Biochemist: The target is a carbohydrate-binding domain-containing protein from Paenibacillaceae, or possibly one domain of it: MSTLQEIGIYTCEYVNDAESAWQRIASADLVDVVTGDAVREETKVKACWDDRALYVRFECVDTYAITQFTNRKDPLWEQDVVEMFIDEEGDCKRYMELVVSPNVVLCDLMIDHQDDSNPLSFKTDKEWEVQGFEQTIETEGERRIYTFKIPFSNFAKAPEAGTEWRINFFRIDEEPDGTRHYQAWSPTGAVNYHIADRFGRLAFRKA

The starting binder is a nanobody: DVQLVESGGGLVQPGGSLRLSCAASESGYFVEYDAWYRQGPGEQRELVAVIMYYGMPFYADSVKGRFTISRDNAKNMVYLLMSNLRPEDTAVYYCNRGDDDPWGQGTQVTVSS

Backbone model:
Amino acid sequence: MSTLQEIGIYTCEYVNDAESAWQRIASADLVDVVTGDAVREETKVKACWDDRALYVRFECVDTYAITQFTNRKDPLWEQDVVEMFIDEEGDCKRYMELVVSPNVVLCDLMIDHQDDSNPLSFKTDKEWEVQGFEQTIETEGERRIYTFKIPFSNFAKAPEAGTEWRINFFRIDEEPDGTRHYQAWSPTGAVNYHIADRFGRLAFRKA
Amino acid sequence: DVQLVESGGGLVQPGGSLRLSCAASESGYFVEYDAWYRQGPGEQRELVAVIMYYGMPFYADSVKGRFTISRDNAKNMVYLLMSNLRPEDTAVYYCNRGDDDPWGQGTQVTVSS
């Protein structure tokens, strides 16, 4: 693989109230998952935290979306989605995968891939469910805004200032003719979101 | 449990091609992967190819560049396109979804001149 950029860091600011803070929270751009080039339909992501939860917002230019799945755990990635992959321990092996469609359907999986050279070691815990997860989706012109709350009770330990997780943010943008565009905050170099050593760094900060 | 039925095997000359098919008896739930295995006479069953639920294929070194795994979810079918076949590829080929699903009967591939 020729020239993937170094792993980025997103500084996740502590806030008293996420809804009042979003305008001042710094955004990061999603880019083509393979090349890191600018994407057809812009996606920006923001994150912040308080004592109880991680908050994530995707701001997507989205003039067309197809979503026909209606059940939790459906294979949403086959159509339009935004996704969050969260590796609390930073071990590149165990991470949660949260996939959300424009019609507010969730596919939540815990991934355990102990040996990345052995595809048969890839396991999913389909019975694991994120608890207290909140999602809202709003339309603002040609933008679709996803806002998520992920309570820290879903993790082994709530973060403190200075804690660092590995994380990536993804979007799949499908055109009416079925052409698919794969976006990532930290490009993986292939159409494969499960390259965990390419996840970016989420740094929890409290001023 | 889902029943998996392999087909498409046969006798072929070295350098030839075959496409194996794996049909599921009913729509399955989401599974981590679909895989092809093979077993020669007196040998243990070995992994040949895997396709992950997110579409990424993996191949045993002995078949890389010659075999292609694919999946058609609408038809509940998994395929193995085998090209440039060698006598060493002679085996009964099985598909499996990696859970506790029972093995099917397999399909015999024989590469001989």

How does it sit?

Structural biologist: Numbering each chain sequentially, without an antibody scheme, CDR1 lies against target W77, L109, L120, T124 and K126. CDR2 meets target W77, P119, F122, N192 and H194, and hydrogen-bonds to E97. All structures and outcomes here are computed predictions, unconfirmed by experiment.

Biochemist: Call the running best design the template. What do F30W and E32D in CDR1 do, together with M52Y in CDR2?

Structural biologist: F30 rests on target W77, L109 and K126, E32 bonds to target T124 and K126, and M52 touches target F122. The mutant comes out ahead in the prediction and becomes the template. W30 adds target P75, T124 and a hydrogen bond to the K73 backbone. D32 keeps the polar links and adds target K123, while Y52 hydrogen-bonds to the target's P119 backbone. Larger rings with hydrogen-bond donors may help, but no edit can be credited alone.

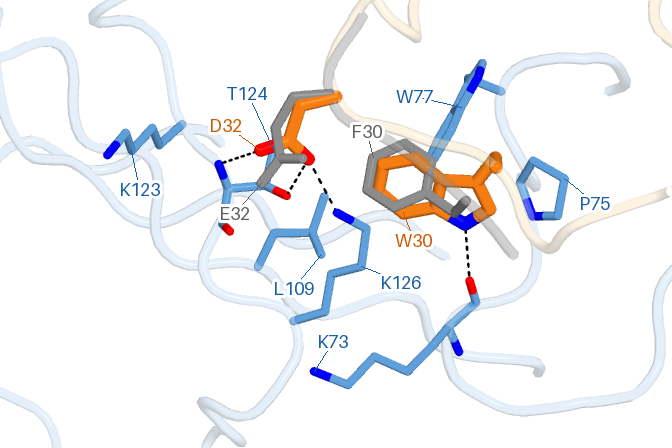
F30W and E32D, with old side chains gray, new ones orange, and target residues including W77, T124 and K126 blue. Each close-up shows one of several predicted models, with close polar atoms joined by dashes; the description keeps to bonds found in a majority of the models.

Biochemist: What about Y53V in CDR2?

Structural biologist: Y53 lies against target W77, F122 and T124 and hydrogen-bonds to E97 and H194. The prediction is about level, so the template stays. Valine retains only target W77, and the contacts don't explain why losing the rest costs so little.

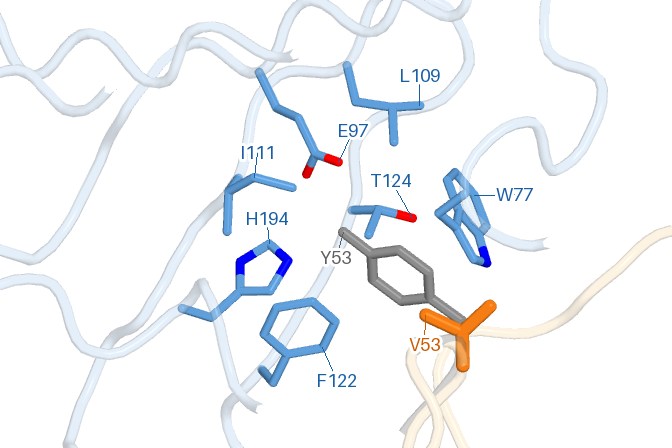
Y53V beside target W77, E97, F122 and H194.

Biochemist: And reverting the CDR1 tryptophan, W30F?

Structural biologist: W30 spans target K73, P75, W77, L109, T124 and K126. Predicted binding is essentially unchanged, and the template keeps tryptophan. Phenylalanine still covers target W77, L109 and K126, suggesting that either ring supplies what matters here.

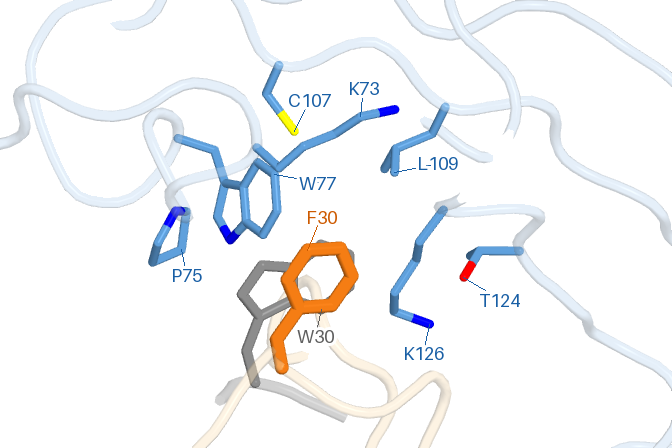
W30F among target K73, P75, W77, L109 and K126.

Biochemist: What does Y33F do in CDR1?

Structural biologist: Y33 leans on L120, in a target helix. The modelled interface holds steady, and the edit isn't kept. Phenylalanine meets the same leucine, so the hydroxyl seems dispensable.

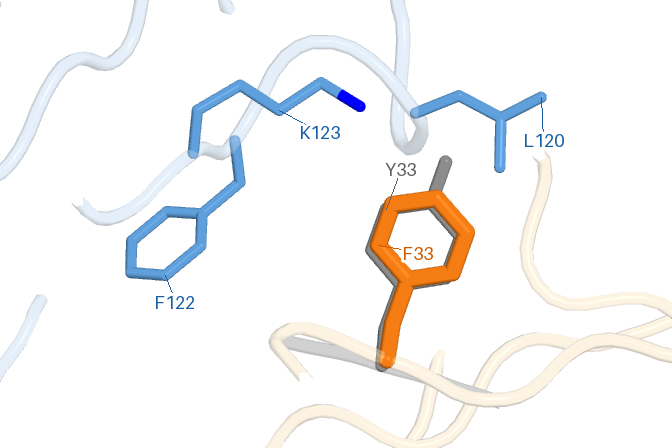
Y33F near target L120, F122 and K123.

Biochemist: And Y53G?

Structural biologist: That removes the ring lying against target W77, F122 and T124, and the hydroxyl reaching E97 and H194. It is predicted to weaken binding, so Y53 stays. Glycine only grazes target W77. Binder W30 loses target T124, though binder Y29 gains target P75. Since valine was tolerated, this position probably needs some hydrophobic bulk, or a backbone less flexible than glycine's.

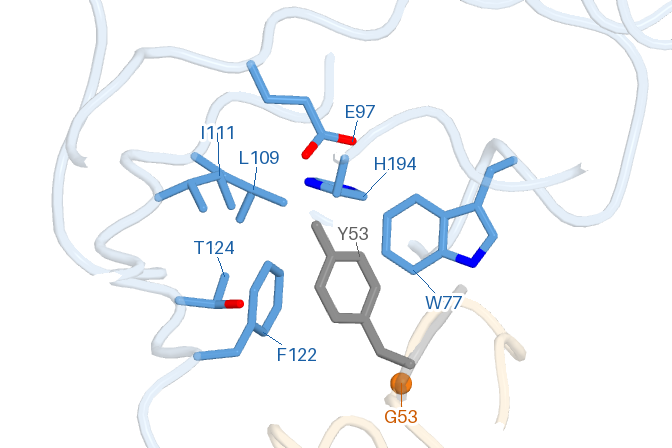
Y53G with target W77, E97, F122 and H194.

Biochemist: How does F58L in CDR2 fare?

Structural biologist: F58 sits against target P119. The mutant comes out about even in the prediction, leaving the template unchanged. Leucine reaches the same proline, so an aromatic ring appears unnecessary.

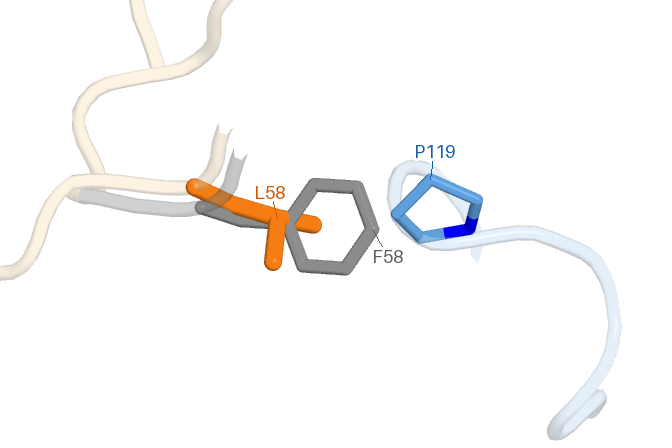
F58L beside target P119.

Biochemist: What about D32M with Y52F?

Structural biologist: D32 touches target K123, hydrogen-bonds to T124 and forms a salt bridge with K126. Y52 meets target F122 and the P119 backbone. This mutant is expected to be a much weaker binder and is dropped. Its placement is too uncertain to describe new contacts. Losing the carboxylate, the hydroxyl or both could remove polar anchoring.

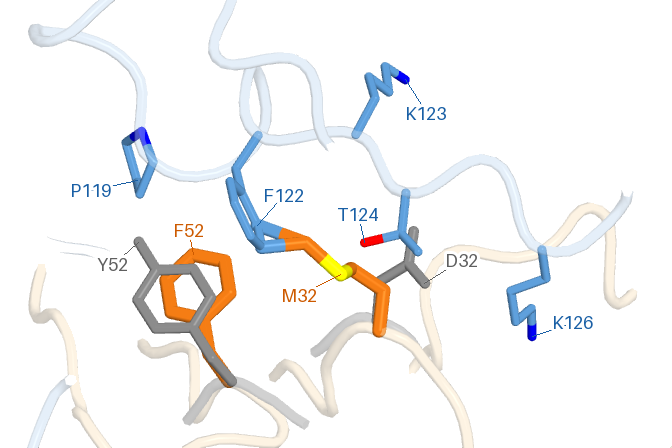
D32M and Y52F with target P119, F122, T124 and K126.

Biochemist: And Y54D with P57M, both in CDR2?

Structural biologist: Y54 contacts target F122, N192 and H194, while P57 has no consistent partner. The modelled interface improves, and both edits enter the template. D54 touches target W77 and hydrogen-bonds to H194, despite the nearby negative charge of E97. The M57 backbone hydrogen-bonds to target V191 and N192. Binder Y53 and M56 also broaden their contacts, while W30 loses some. Proline has no backbone NH to donate, so replacing it may allow pairing with this target loop, although neither edit is isolated.

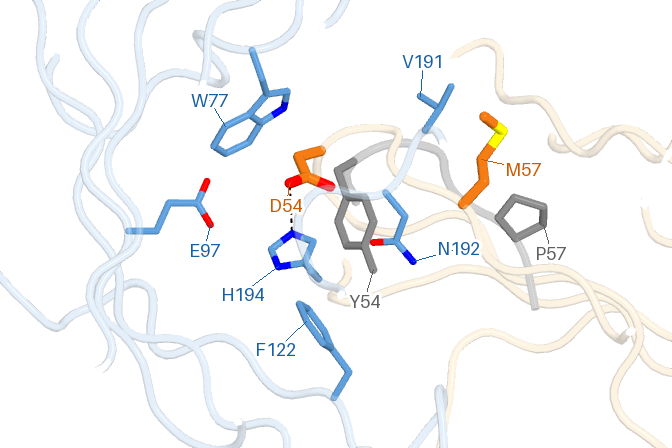
Y54D and P57M near target W77, E97, V191, N192 and H194.

Biochemist: Staying in CDR2, what of D54H, M56W and F58H?

Structural biologist: D54 meets target W77 and H194, M56 nestles against target Y182 and V191 through H194, and F58 touches target P119. The mutant comes out behind in the prediction and is set aside. H54 touches target H194 without the hydrogen bond, H58 keeps target P119, and W56 reaches only target A190 and N192. Binder M57 loses its backbone pairing with target V191. Perhaps rigid tryptophan fits this loop less well than flexible methionine, but either histidine could contribute.

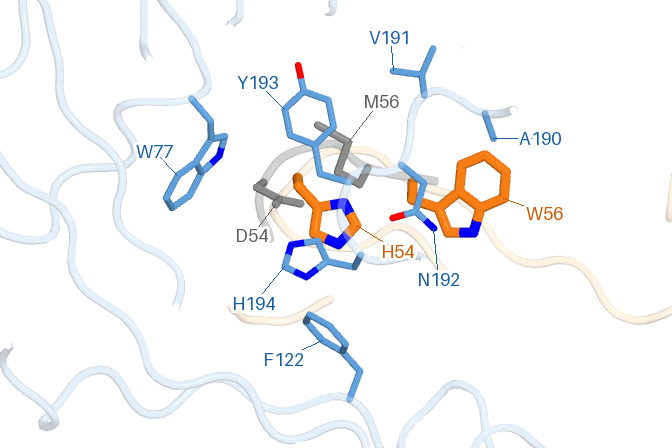
M56W and D54H with target W77, A190, V191, N192 and H194.

Biochemist: What happens with Y33G plus Y53L?

Structural biologist: Y33 covers target L120, and Y53 now sits among target W77, E97, L109, I111, F122, T124 and H194. The modelled interface deteriorates sharply, so the template stands. G33 hardly reaches target L120. L53 keeps target W77, L109 and T124 and adds K126, but lacks the hydroxyl's bonds, and binder D32 loses its salt bridge. Shrinking both side chains may leave too much space unfilled.

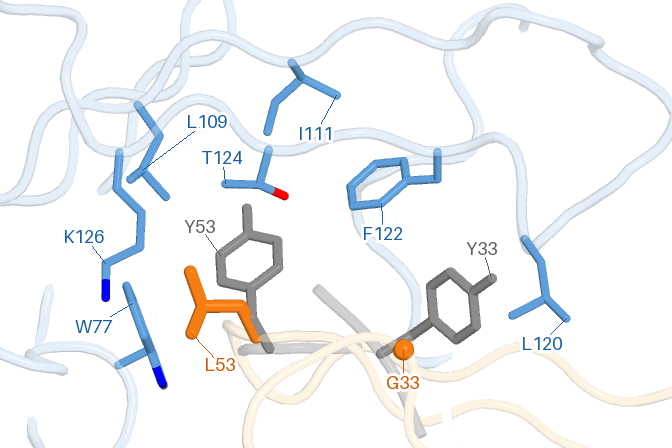
Y53L and Y33G among target W77, L109, L120, T124 and K126.

Biochemist: And Y53K and F58Y, with D99E in CDR3?

Structural biologist: Y53 occupies that same largely hydrophobic site, F58 touches target P119, and D99 forms a salt bridge with target K123. The combination is predicted to weaken binding and isn't kept. K53 retains only target W77, Y58 still meets the proline, and E99 has no stable partner. Binder D32 again loses its salt bridge. Lysine's charge may suit the site poorly, though the lost salt bridges could matter too.

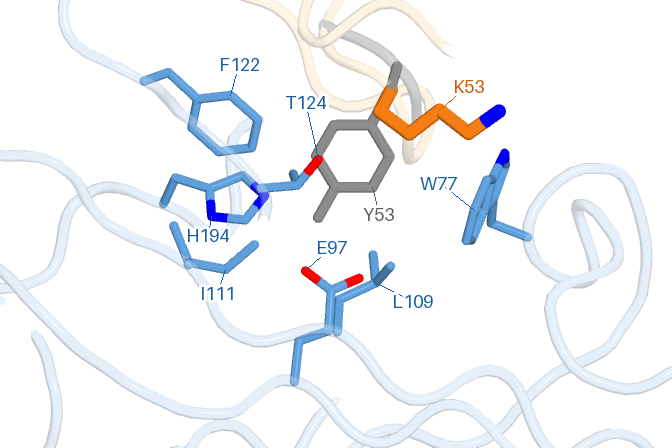
Y53K beside target W77, E97, I111, F122 and H194.

Biochemist: What does Y52W do alone?

Structural biologist: Y52 rests on target F122 and hydrogen-bonds to the P119 backbone. The mutant comes out far behind in the prediction, so tyrosine stays. Tryptophan preserves those contacts and adds target N192, but binder D32 loses target K123 and its bond to the T124 backbone. The bigger ring may gain local contact at the price of displacing CDR1.

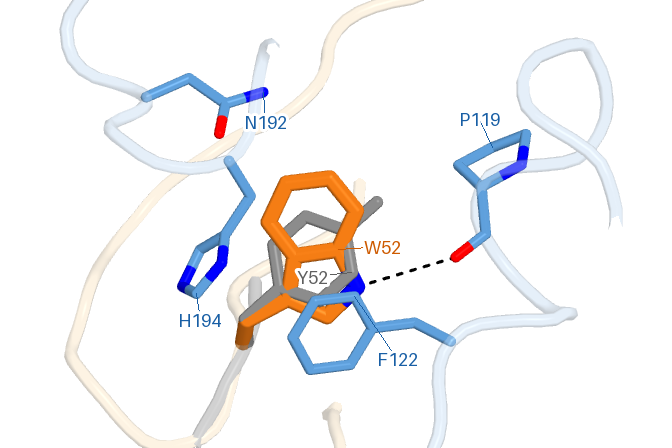
Y52W with target P119, F122, N192 and H194.

Biochemist: And D54P?

Structural biologist: D54 touches target W77 and hydrogen-bonds to H194, close to E97. The edit is predicted to weaken binding greatly and is discarded. Proline touches target W77 and H194 without that hydrogen bond, and binder Y53 loses target I111 and its own bond to H194. Proline's constrained backbone probably distorts CDR2, outweighing any relief from charge repulsion.

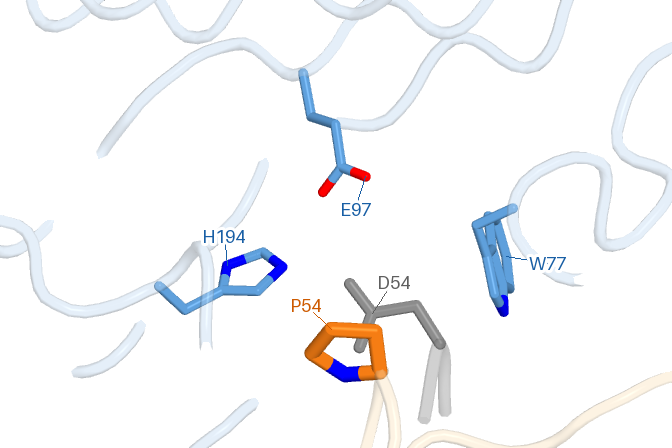
D54P near target W77, E97 and H194.

Biochemist: Suppose Y52W comes with D54K?

Structural biologist: Y52 engages target P119 and F122, and D54 target W77 and H194. This mutant is expected to be a weaker binder, leaving the template in place. K54 forms salt bridges with target E83 and E97 but lacks the H194 bond, while W52 touches target P119 and F122 without a hydrogen bond. The setback is smaller than with Y52W alone, so lysine may compensate partly by pairing with those acids.

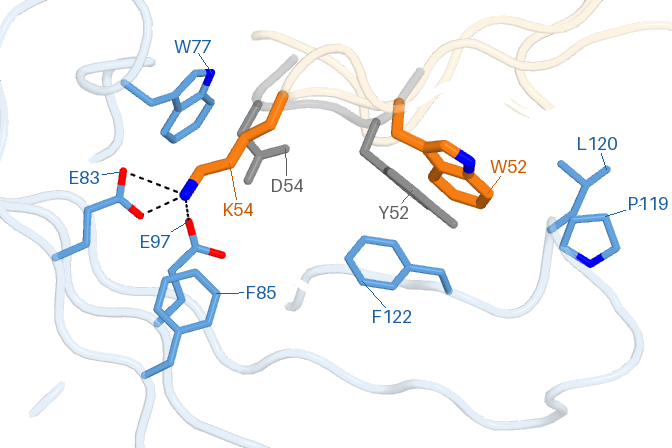
D54K and Y52W with target W77, E83, E97, P119 and F122.

Biochemist: How about Y33V?

Structural biologist: Y33 lies on target L120. The edit is predicted to strengthen binding and joins the template. Valine keeps that contact, while binder W30 gains target L109 and a hydrogen bond to T124, and binder V50 gains target P119. The binder gives up D32's salt bridge, Y52's hydrogen bond and L47's contact with target L120. A compact hydrophobic side chain may let its neighbours settle better.

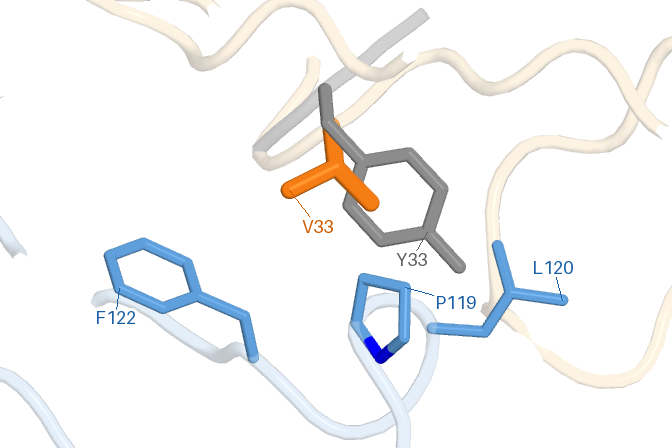
Y33V beside target P119, L120 and F122.

Biochemist: And D54P with R97N in CDR3?

Structural biologist: D54 still meets target W77 and H194, while binder R97 just brushes target L120. The modelled interface deteriorates greatly, and neither edit is kept. P54 scarcely reaches target H194, and N97 makes no lasting contact. Proline is the likely cause, given its effect alone, though R97N may contribute.

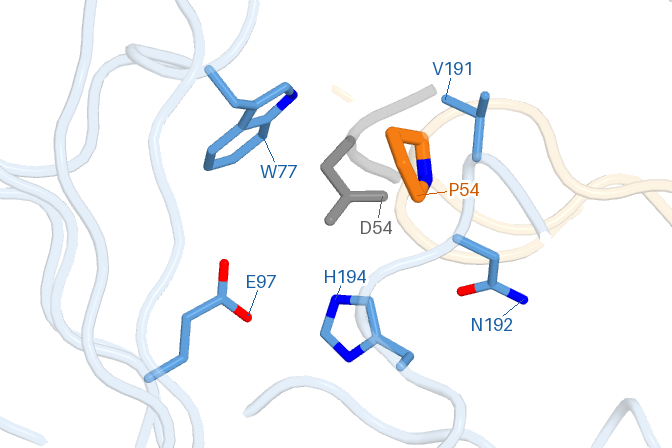
D54P with target W77, E97, N192 and H194.

Biochemist: Which design is best overall?

Structural biologist: The template carrying F30W, E32D, Y33V, M52Y, Y54D and P57M comes out far ahead of the start in the prediction, with a confidently modelled interface: DVQLVESGGGLVQPGGSLRLSCAASESGYWVDVDAWYRQGPGEQRELVAVIYYDGMMFYADSVKGRFTISRDNAKNMVYLLMSNLRPEDTAVYYCNRGDDDPWGQGTQVTVSS

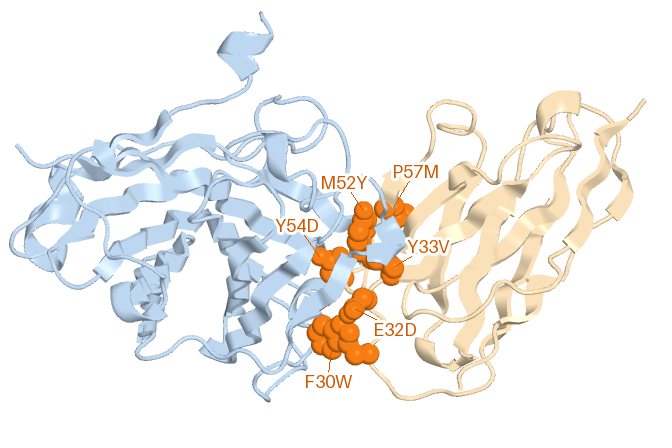
The final complex, with the target pale blue, the binder pale orange and side chains differing from the start as orange spheres.

Biochemist: So what does this target want from a binder?

Structural biologist: In CDR1, the predictions favor an aromatic at 30 against target W77 and L109, aspartate at 32 hydrogen-bonding to target T124, and compact valine at 33 on target L120. In CDR2, they favor tyrosine at 52 on target F122 and hydrophobic bulk at 53 against target W77. Aspartate at 54, flexible methionine at 56 and an available backbone NH at 57 engage the target's V191 to H194 loop. The preferences at 32, 56 and 57 rest on combined edits, and 58 tolerates leucine.

The predictions argue against tryptophan at 52, glycine at 53, proline at 54, and stripping the polar groups from 32 and 52 together. Extra contacts at one position don't ensure a better design, so each side chain should also leave its neighbours well placed.